# An antibody Fv against a helix-turn-helix domain

A tyrosine stood out on the helical side of this site, with an arginine next to it and lysine-bearing strands nearby. The target was a helix-turn-helix domain protein from Methanomassiliicoccales, possibly one domain of a longer chain. Every structure here was computed, and every gain, loss or tie was an estimate rather than a measurement.

Target sequence: MEIEEVAKALSSDTRLKILRLLAEGEASAVHVYKVYNERFSDRRERATIYRELEVLFKCNFLVKTYKEESKEIVYRLAARSINLDLIQMTACAGP

Starting Fv: VH: EVKLLESGPGLVAPSESLSITCTISGFSLADHPISWIRQPPGKGLEWLGVIWDDGEIYFNSLFKSRLSITRDNSKSQVFLEMDSLQTDDTAMYYCAKTNDFNSPEYWGQGTSVTVSS VL: EIVMTQSPKFMSTSIGDRVNITCKATQNVFDYLTWYQQKPGQSPQALIFLIAYRNTGVPARFTGSGSGTDFTLTINNVKSEDLADYFCLQSFDDEATFGSGTKLEIK

Predicted starting complex, target first:
């Protein structure tokens, strides 16, 4: 990952809050939407939450899987941490 | 077994209102969104709107001023209302059990509505 | 509003052929693209969710592909029962939109 893309992804208050919710366990997009609006005072529209989840997925902060039995997309954190290499100017998932 | 059944007036005069009832069984309205879709004869599908399991409602922007969607979870019913009907509102009207990513999954058989004087 | 443009509008094909139906979105819809089949006189049925995931009971000869704004439904080894209208749907936005539809006829 490029450091600039990581920094941009983490500069969003909404995305940071989504990451905090997913730190508690994997969740479907609609579940993230519902819990976000229950827990935080800044209400977000469904499409906004879904778009932010996709941004986090494309930036490799999340893994998503299709659950055939429930017919839903489920997101989880891809890693606990991100390591920045300031010499190589790169970012990678930690352990 | 998931089932949806639309019940409407069949024939409506121009400028009058349409009311269609969607009666569901085999699932709970508290757990799943319901979408409304119509299809004019010989034409494509038109998405009309959705009522989510939490009660949020979204409409097709072209019809928003004329549409209302409500529900009664205790009766397992969803209602579509449309005002100021014209002949080009003649269509088959469907309700559908909709999934978490706003895609209709199980459709009713539809109810035919003809707008004619 | 996100507009979905389907092509072709009409296609005539033979049993055993391979058919491609395309759908283009006016903006990125990510993975939120569903394909529907509507046989004559019937309600639509969902074929493929989320670009590529076949619904229960859908034959493997139906496949979906694409990303972002460009999507394709492929029917391999067309059979007589595939005579239908086909529609894409984007459901990324709160206001979902159907494609204009493709009528598939079997010679």

HC and LC mark the binder's heavy and light chains, and residues without either label belong to the target. Numbering runs sequentially along each chain, not by an antibody scheme.

## CDR-L2 and CDR-L3

Step 1 tried LC Y53→R/F92→G. Should the pair be adopted, the prediction ran, the target would be held more tightly. LC R53 lay against Y66, as the tyrosine had. LC F92 had rested on Y50 and R51, whereas glycine made a backbone hydrogen bond to R51. LC F30 also reached R51, and LC D94 settled against A47 and hydrogen-bonded to its backbone, while LC N55 lost its bond to K71. Removing the ring may have let CDR-L3 sit closer, though neither mutation was isolated. Both entered the running best.

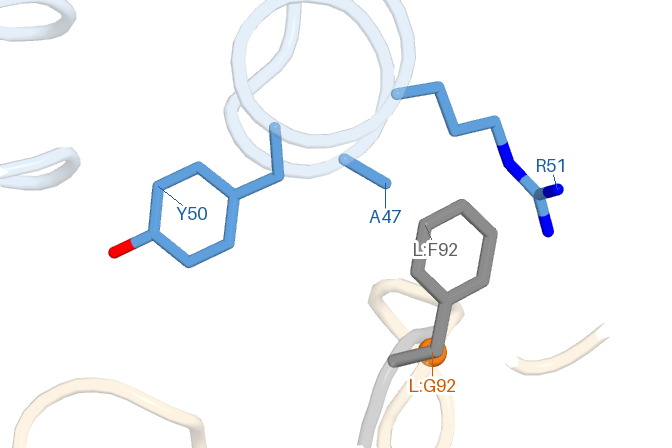
LC F92→G beside target A47, Y50 and R51, with the old side chain gray, the new one orange and target residues blue. Dashes in these pictures mark polar contacts in a single prediction; a bond that most other predictions lack is treated as absent in the text.

Bearing LC T56→D/D93→N in step 2, the binder was predicted to bind less strongly. LC position 56 went from no steady contact to brushing K71. LC D93 had grazed A47 and R51, but asparagine grazed only A47, and the LC G92 hydrogen bond disappeared. Removing a negative charge near R51 may have contributed. The pair was dropped.

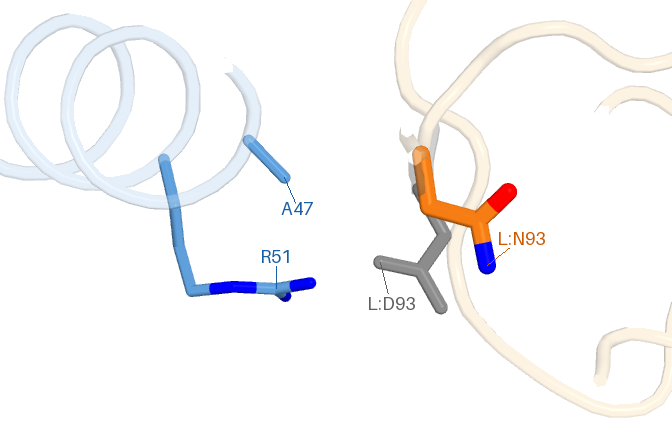
LC D93→N with target A47 and R51.

## CDR-H3 and the rim around A47

With HC F101→W in step 3, the modelled complex seemed about as tightly bound. Phenylalanine had only skimmed Y50 and K71, while the larger indole lay against Y66 and I73. The LC G92 hydrogen bond was lost, perhaps offsetting the new packing. Phenylalanine stayed.

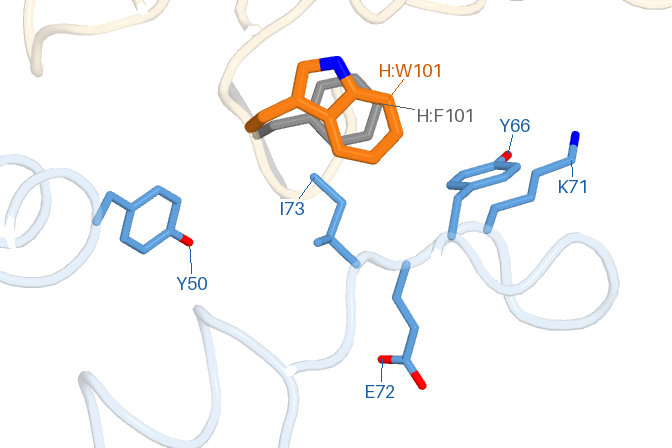
HC F101→W among target Y50, Y66, K71, E72 and I73.

For the step 4 variant, HC W52→Y/LC D94→L, predicted affinity was far lower than for the running best. HC W52 had leaned on R46, and LC D94 had hydrogen-bonded to the A47 backbone. The variant could not be placed reliably on the target, so no new contacts could be read. A smaller ring and a side chain unable to hydrogen-bond were both plausible causes. Neither was kept.

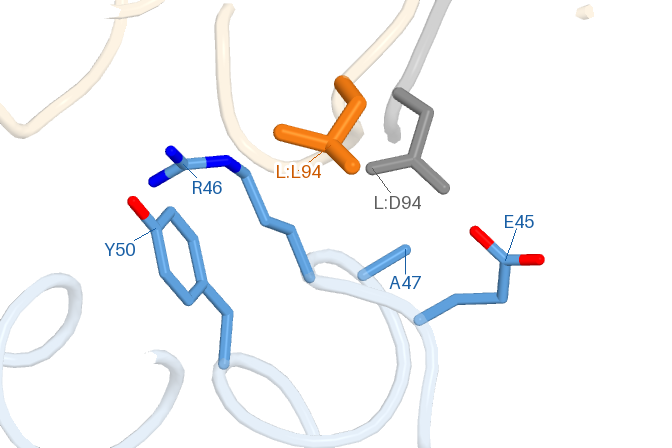
LC D94→L with target E45, R46, A47 and Y50.

Step 5 tried LC Y32→G/D94→P, which was expected to hold the target more weakly. LC Y32 had rested against Y50, which glycine hardly reached. Proline kept contact with A47 but lacked the hydrogen bond. HC Y58 met R46 and LC F30 met Y50, yet the backbone bonds from HC D100 to Y50 and LC G92 to R51 vanished. The losses along this helix probably outweighed the gains, and the pair was discarded.

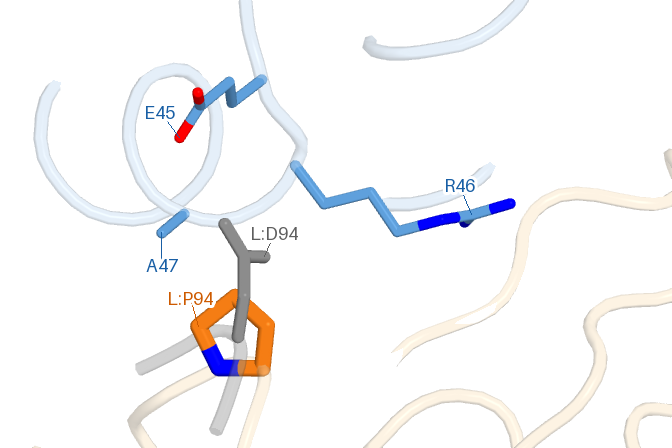
LC D94→P with target E45, R46 and A47.

Carrying HC F101→E in step 6, the binder bound less strongly by computation. In place of a ring skimming Y50 and K71, an acid now lay against E72, a likely mismatch of charge. LC D31 gained contact with I73 and LC T56 hydrogen-bonded to K71, but the HC E105 salt bridge to K71 and the LC G92 bond were lost. The mutation was not kept.

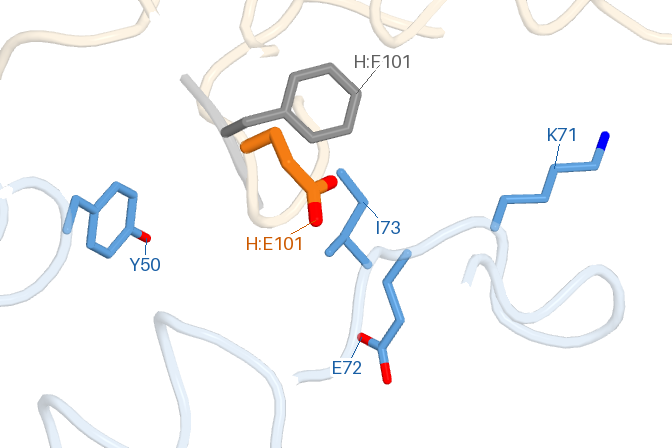
HC F101→E among target Y50, K71, E72 and I73.

With LC D93→S in step 7, the predicted complex seemed more loosely bound. Serine brushed A47 but no longer R51, and the LC G92 hydrogen bond went too. This echoed step 2, suggesting that the aspartate helped seat this glycine-containing version of the loop. It was retained.

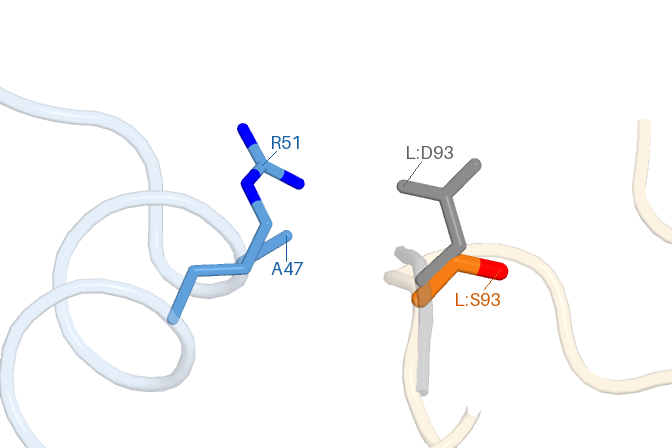
LC D93→S with target A47 and R51.

Step 8's variant, HC E105→R/LC D94→R, had lower computed affinity than the running best. LC R94 turned a like-charge approach to E45 into a salt bridge, but gave up the hold on A47. HC R105 did the reverse at K71, still touching it but replacing a salt bridge with like charges. LC Y32 gained contacts with E54 and I73, while the LC G92 bond was lost. The new ion pair apparently did not cover these costs, and both mutations were dropped.

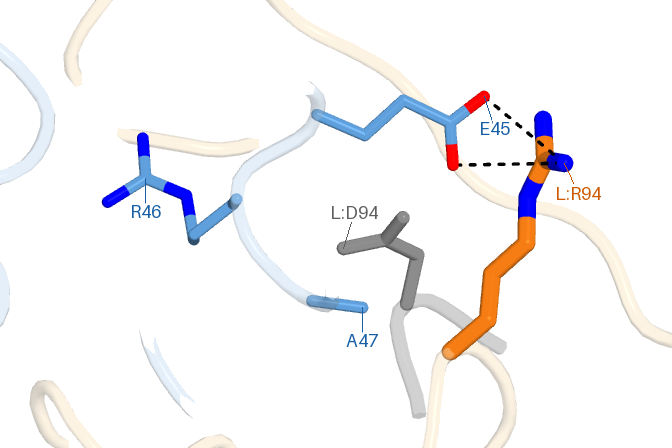
LC D94→R with target E45, R46 and A47.

## The loops facing the Y50 helix

Step 9 tried LC D31→E in CDR-L1, and the target was predicted to be held more weakly. Both acids formed a salt bridge with K64 and sat near the like-charged E54, so the contacts did not explain the loss. The shorter acid stayed.

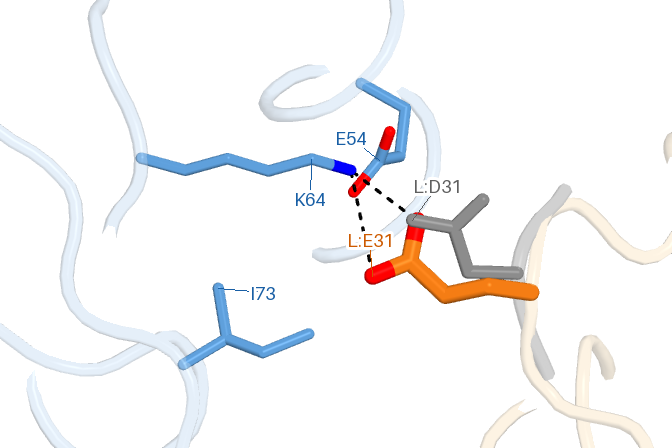
LC D31→E with target E54, K64 and I73.

Bearing LC D94→A in step 10, the binder was expected to bind less strongly. Alanine removed the like charge near E45, but it scarcely reached A47, and both the bond to the A47 backbone and the LC G92 bond were gone. This lone mutation suggested that a polar grip on A47 was worth more than relief from repulsion. It was set aside.

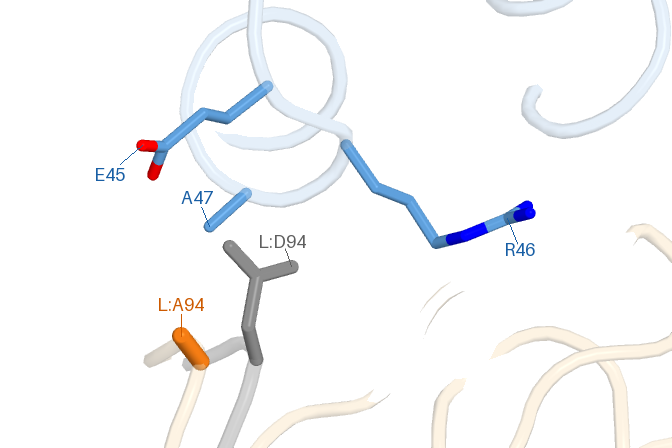
LC D94→A with target E45, R46 and A47.

With HC F101→I/Y106→I in step 11, the complex seemed looser in the model. Both CDR-H3 rings had brushed K71, and HC F101 also Y50, whereas neither isoleucine made steady contact. HC Y58, LC Y32 and LC F49 gained contacts with R46, I73 and K71 respectively, but the LC G92 bond and the packing of LC D94 against A47 were lost. The branched side chains may have lacked the reach of the rings. Neither was carried forward.

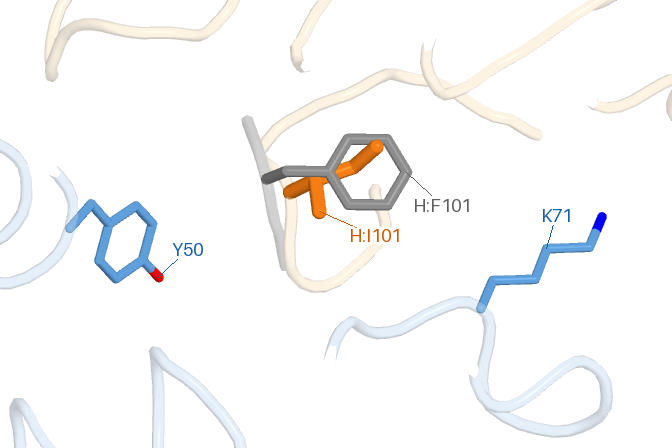
HC F101→I with target Y50 and K71.

For LC G92→M/D94→N in step 12, predicted affinity was higher than for the running best. Methionine traded the glycine's backbone bond for side-chain packing against Y50 and R51. Asparagine preserved the contact and hydrogen bond with A47, and replaced the like charge near E45 with a hydrogen bond to it. LC F30 also reached K58, and LC Y32 reached E54. A flexible hydrophobic chain and a neutral amide both looked well suited, although the credit could not be divided. This became the running best.

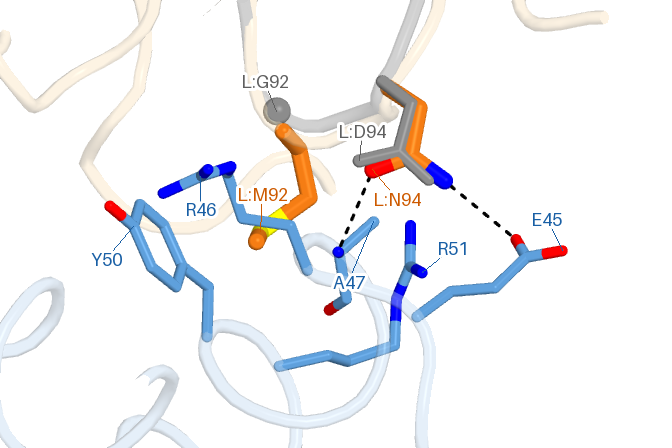
LC G92→M/D94→N with target E45, R46, A47, Y50 and R51.

## Around K71, Y66 and R46

Step 13 tried HC N99→L, which was predicted to hold the target more tightly. The CDR-H3 asparagine had made no steady contact, but leucine lay against K71, and HC E105 and the framework residue LC F49 now pressed on that lysine too. Lysine has a long hydrocarbon stem beneath its charge, and covering it probably supplied the gain. Leucine joined the running best.

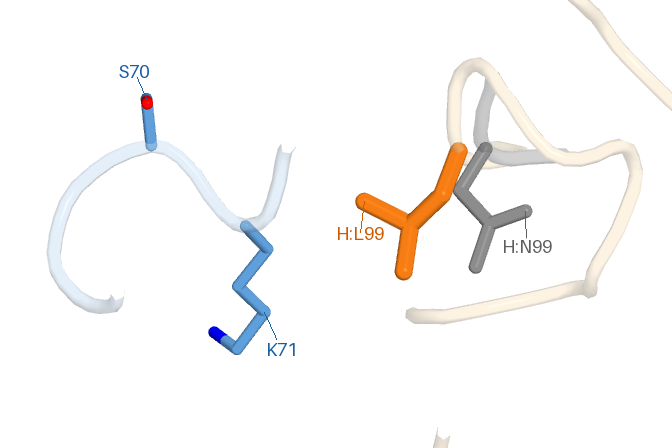
HC N99→L with target S70 and K71.

Carrying HC E56→D/F101→W in step 14, the binder bound with much the same computed strength. The shorter CDR-H2 acid kept its hydrogen bond and contact with Y33 and its salt bridge to R46. HC F101 by now rested on Y66 and I73, and tryptophan added K71. LC Y32 gained hydrogen bonds to E54 and Y75 but left Y50, and HC E105 lost its packing against K71. These trades seemed to cancel, and the running best stood.

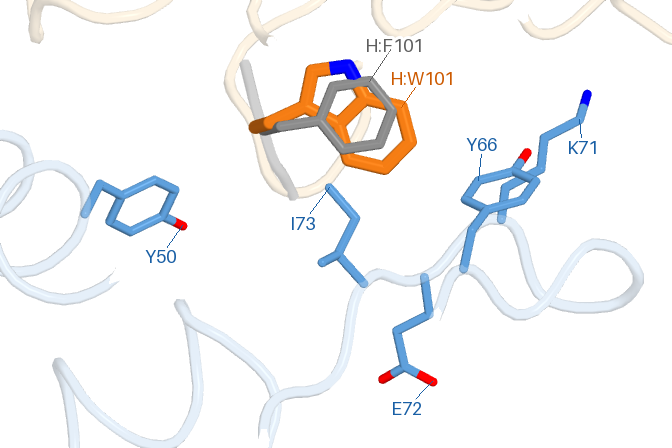
HC F101→W among target Y50, Y66, K71, E72 and I73.

With HC I34→V/LC D93→S in step 15, the modelled complex seemed about as tightly bound. Neither residue at HC position 34 made steady contact. LC D93 now had a salt bridge to R51, which serine exchanged for a slight touch on A47. Unlike in step 7, no cost showed, perhaps because LC M92 now supported the loop. The pair was not adopted.

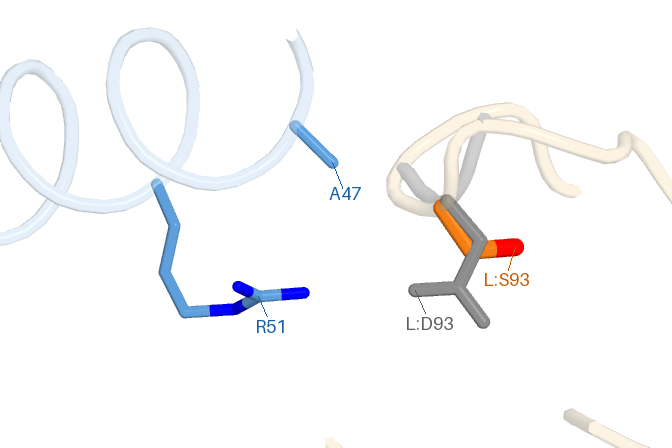
LC D93→S with target A47 and R51.

The step 16 variant, HC Y58→L/LC F49→H, had lower predicted affinity than the running best. HC Y58 had lain along R46, which leucine only grazed. Histidine left the phenylalanine's place at K71 to touch and hydrogen-bond with Y66. HC F101 lost I73, and HC E105 lost its packing against K71. Less cover for R46, K71 or both was the likely cost, and the original rings stayed.

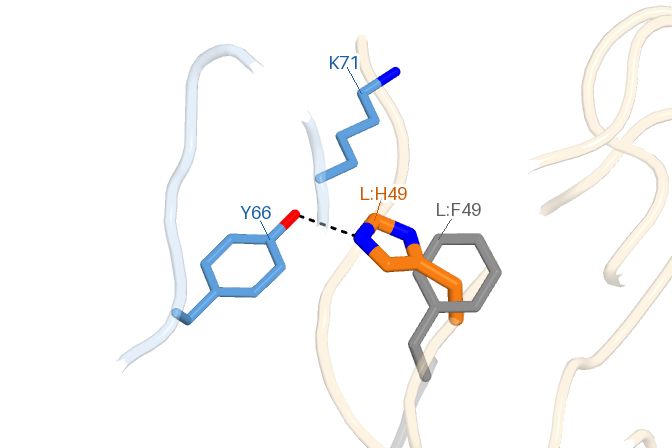
LC F49→H with target Y66 and K71.

Step 17 tried HC F101→W/LC D93→S, expected to hold the target about equally tightly. Tryptophan again added K71 to Y66 and I73, while serine gave up the R51 salt bridge and brushed A47. LC Y32 again swapped Y50 for hydrogen bonds to E54 and Y75. The contacts seemed rearranged rather than improved, and neither mutation was kept.

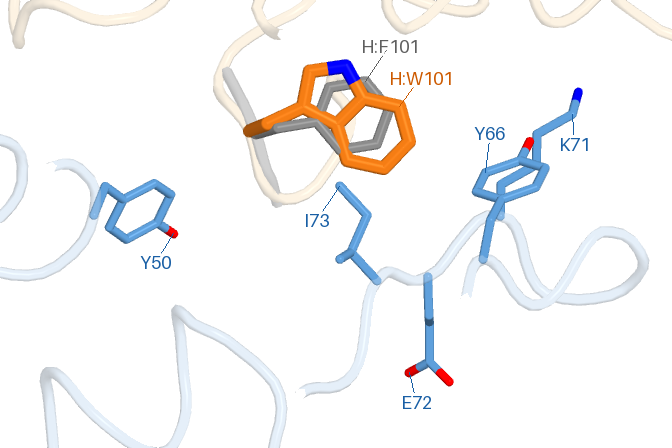
HC F101→W with target Y50, Y66, K71, E72 and I73.

Bearing HC F101→W alone in step 18, the binder was predicted to bind with essentially unchanged strength. The indole added K71 to the phenylalanine's contacts, but HC E105 lost its packing there, and LC Y32 shifted as before. The larger ring appeared to displace as much as it added, so phenylalanine stayed.

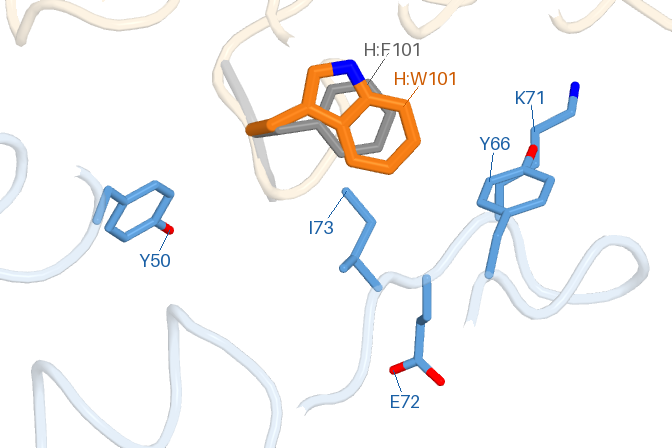
HC F101→W beside target Y50, Y66, K71, E72 and I73.

## The interface as a whole

The best design overall came from step 13, and its predicted binding was far stronger than that of the start, with a confidently modelled interface. Its net mutations were HC N99→L and LC Y53→R/F92→M/D94→N.

Final Fv: VH: EVKLLESGPGLVAPSESLSITCTISGFSLADHPISWIRQPPGKGLEWLGVIWDDGEIYFNSLFKSRLSITRDNSKSQVFLEMDSLQTDDTAMYYCAKTLDFNSPEYWGQGTSVTVSS VL: EIVMTQSPKFMSTSIGDRVNITCKATQNVFDYLTWYQQKPGQSPQALIFLIARRNTGVPARFTGSGSGTDFTLTINNVKSEDLADYFCLQSMDNEATFGSGTKLEIK

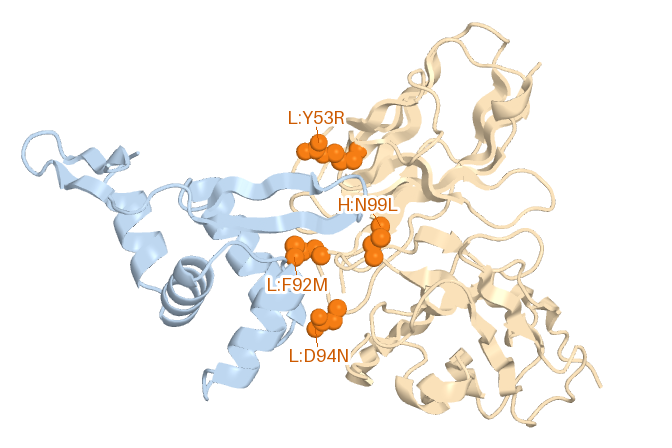
The whole final complex, with the target pale blue, the binder pale orange and side chains that differ from the start as orange spheres.

On the strand side, the predictions favored hydrophobic cover for K71 from HC L99 and LC F49, alongside the HC E105 salt bridge. Y66 and I73 were met by LC L50 and an aromatic at HC position 101, where phenylalanine and tryptophan served equally. Y66 also accommodated LC R53, and K64 was better paired with aspartate than glutamate at LC position 31.

On the helical side, they favored methionine at LC position 92 against Y50 and R51, together with a small polar residue at LC position 94 that could hydrogen-bond to the A47 backbone. The neutral amide's bond to E45 did not persist in the final model, but its hold on A47 did. LC F30 and LC Y32 lined the same helix, and the HC D100 backbone bonded to Y50. R46 was flanked by the rings of HC W52 and HC Y58, with CDR-H2 acids pairing with R46 and K34. The LC D93 salt bridge to R51 appeared dispensable in the final setting.

The predictions argued against an acid at HC position 101 beside E72 and against giving up the A47 hydrogen bond. On the weaker evidence of paired mutations, they also disfavored a positive charge facing K71 and smaller replacements for the aromatic rings around R46, Y50 and K71, with LC position 92 the exception.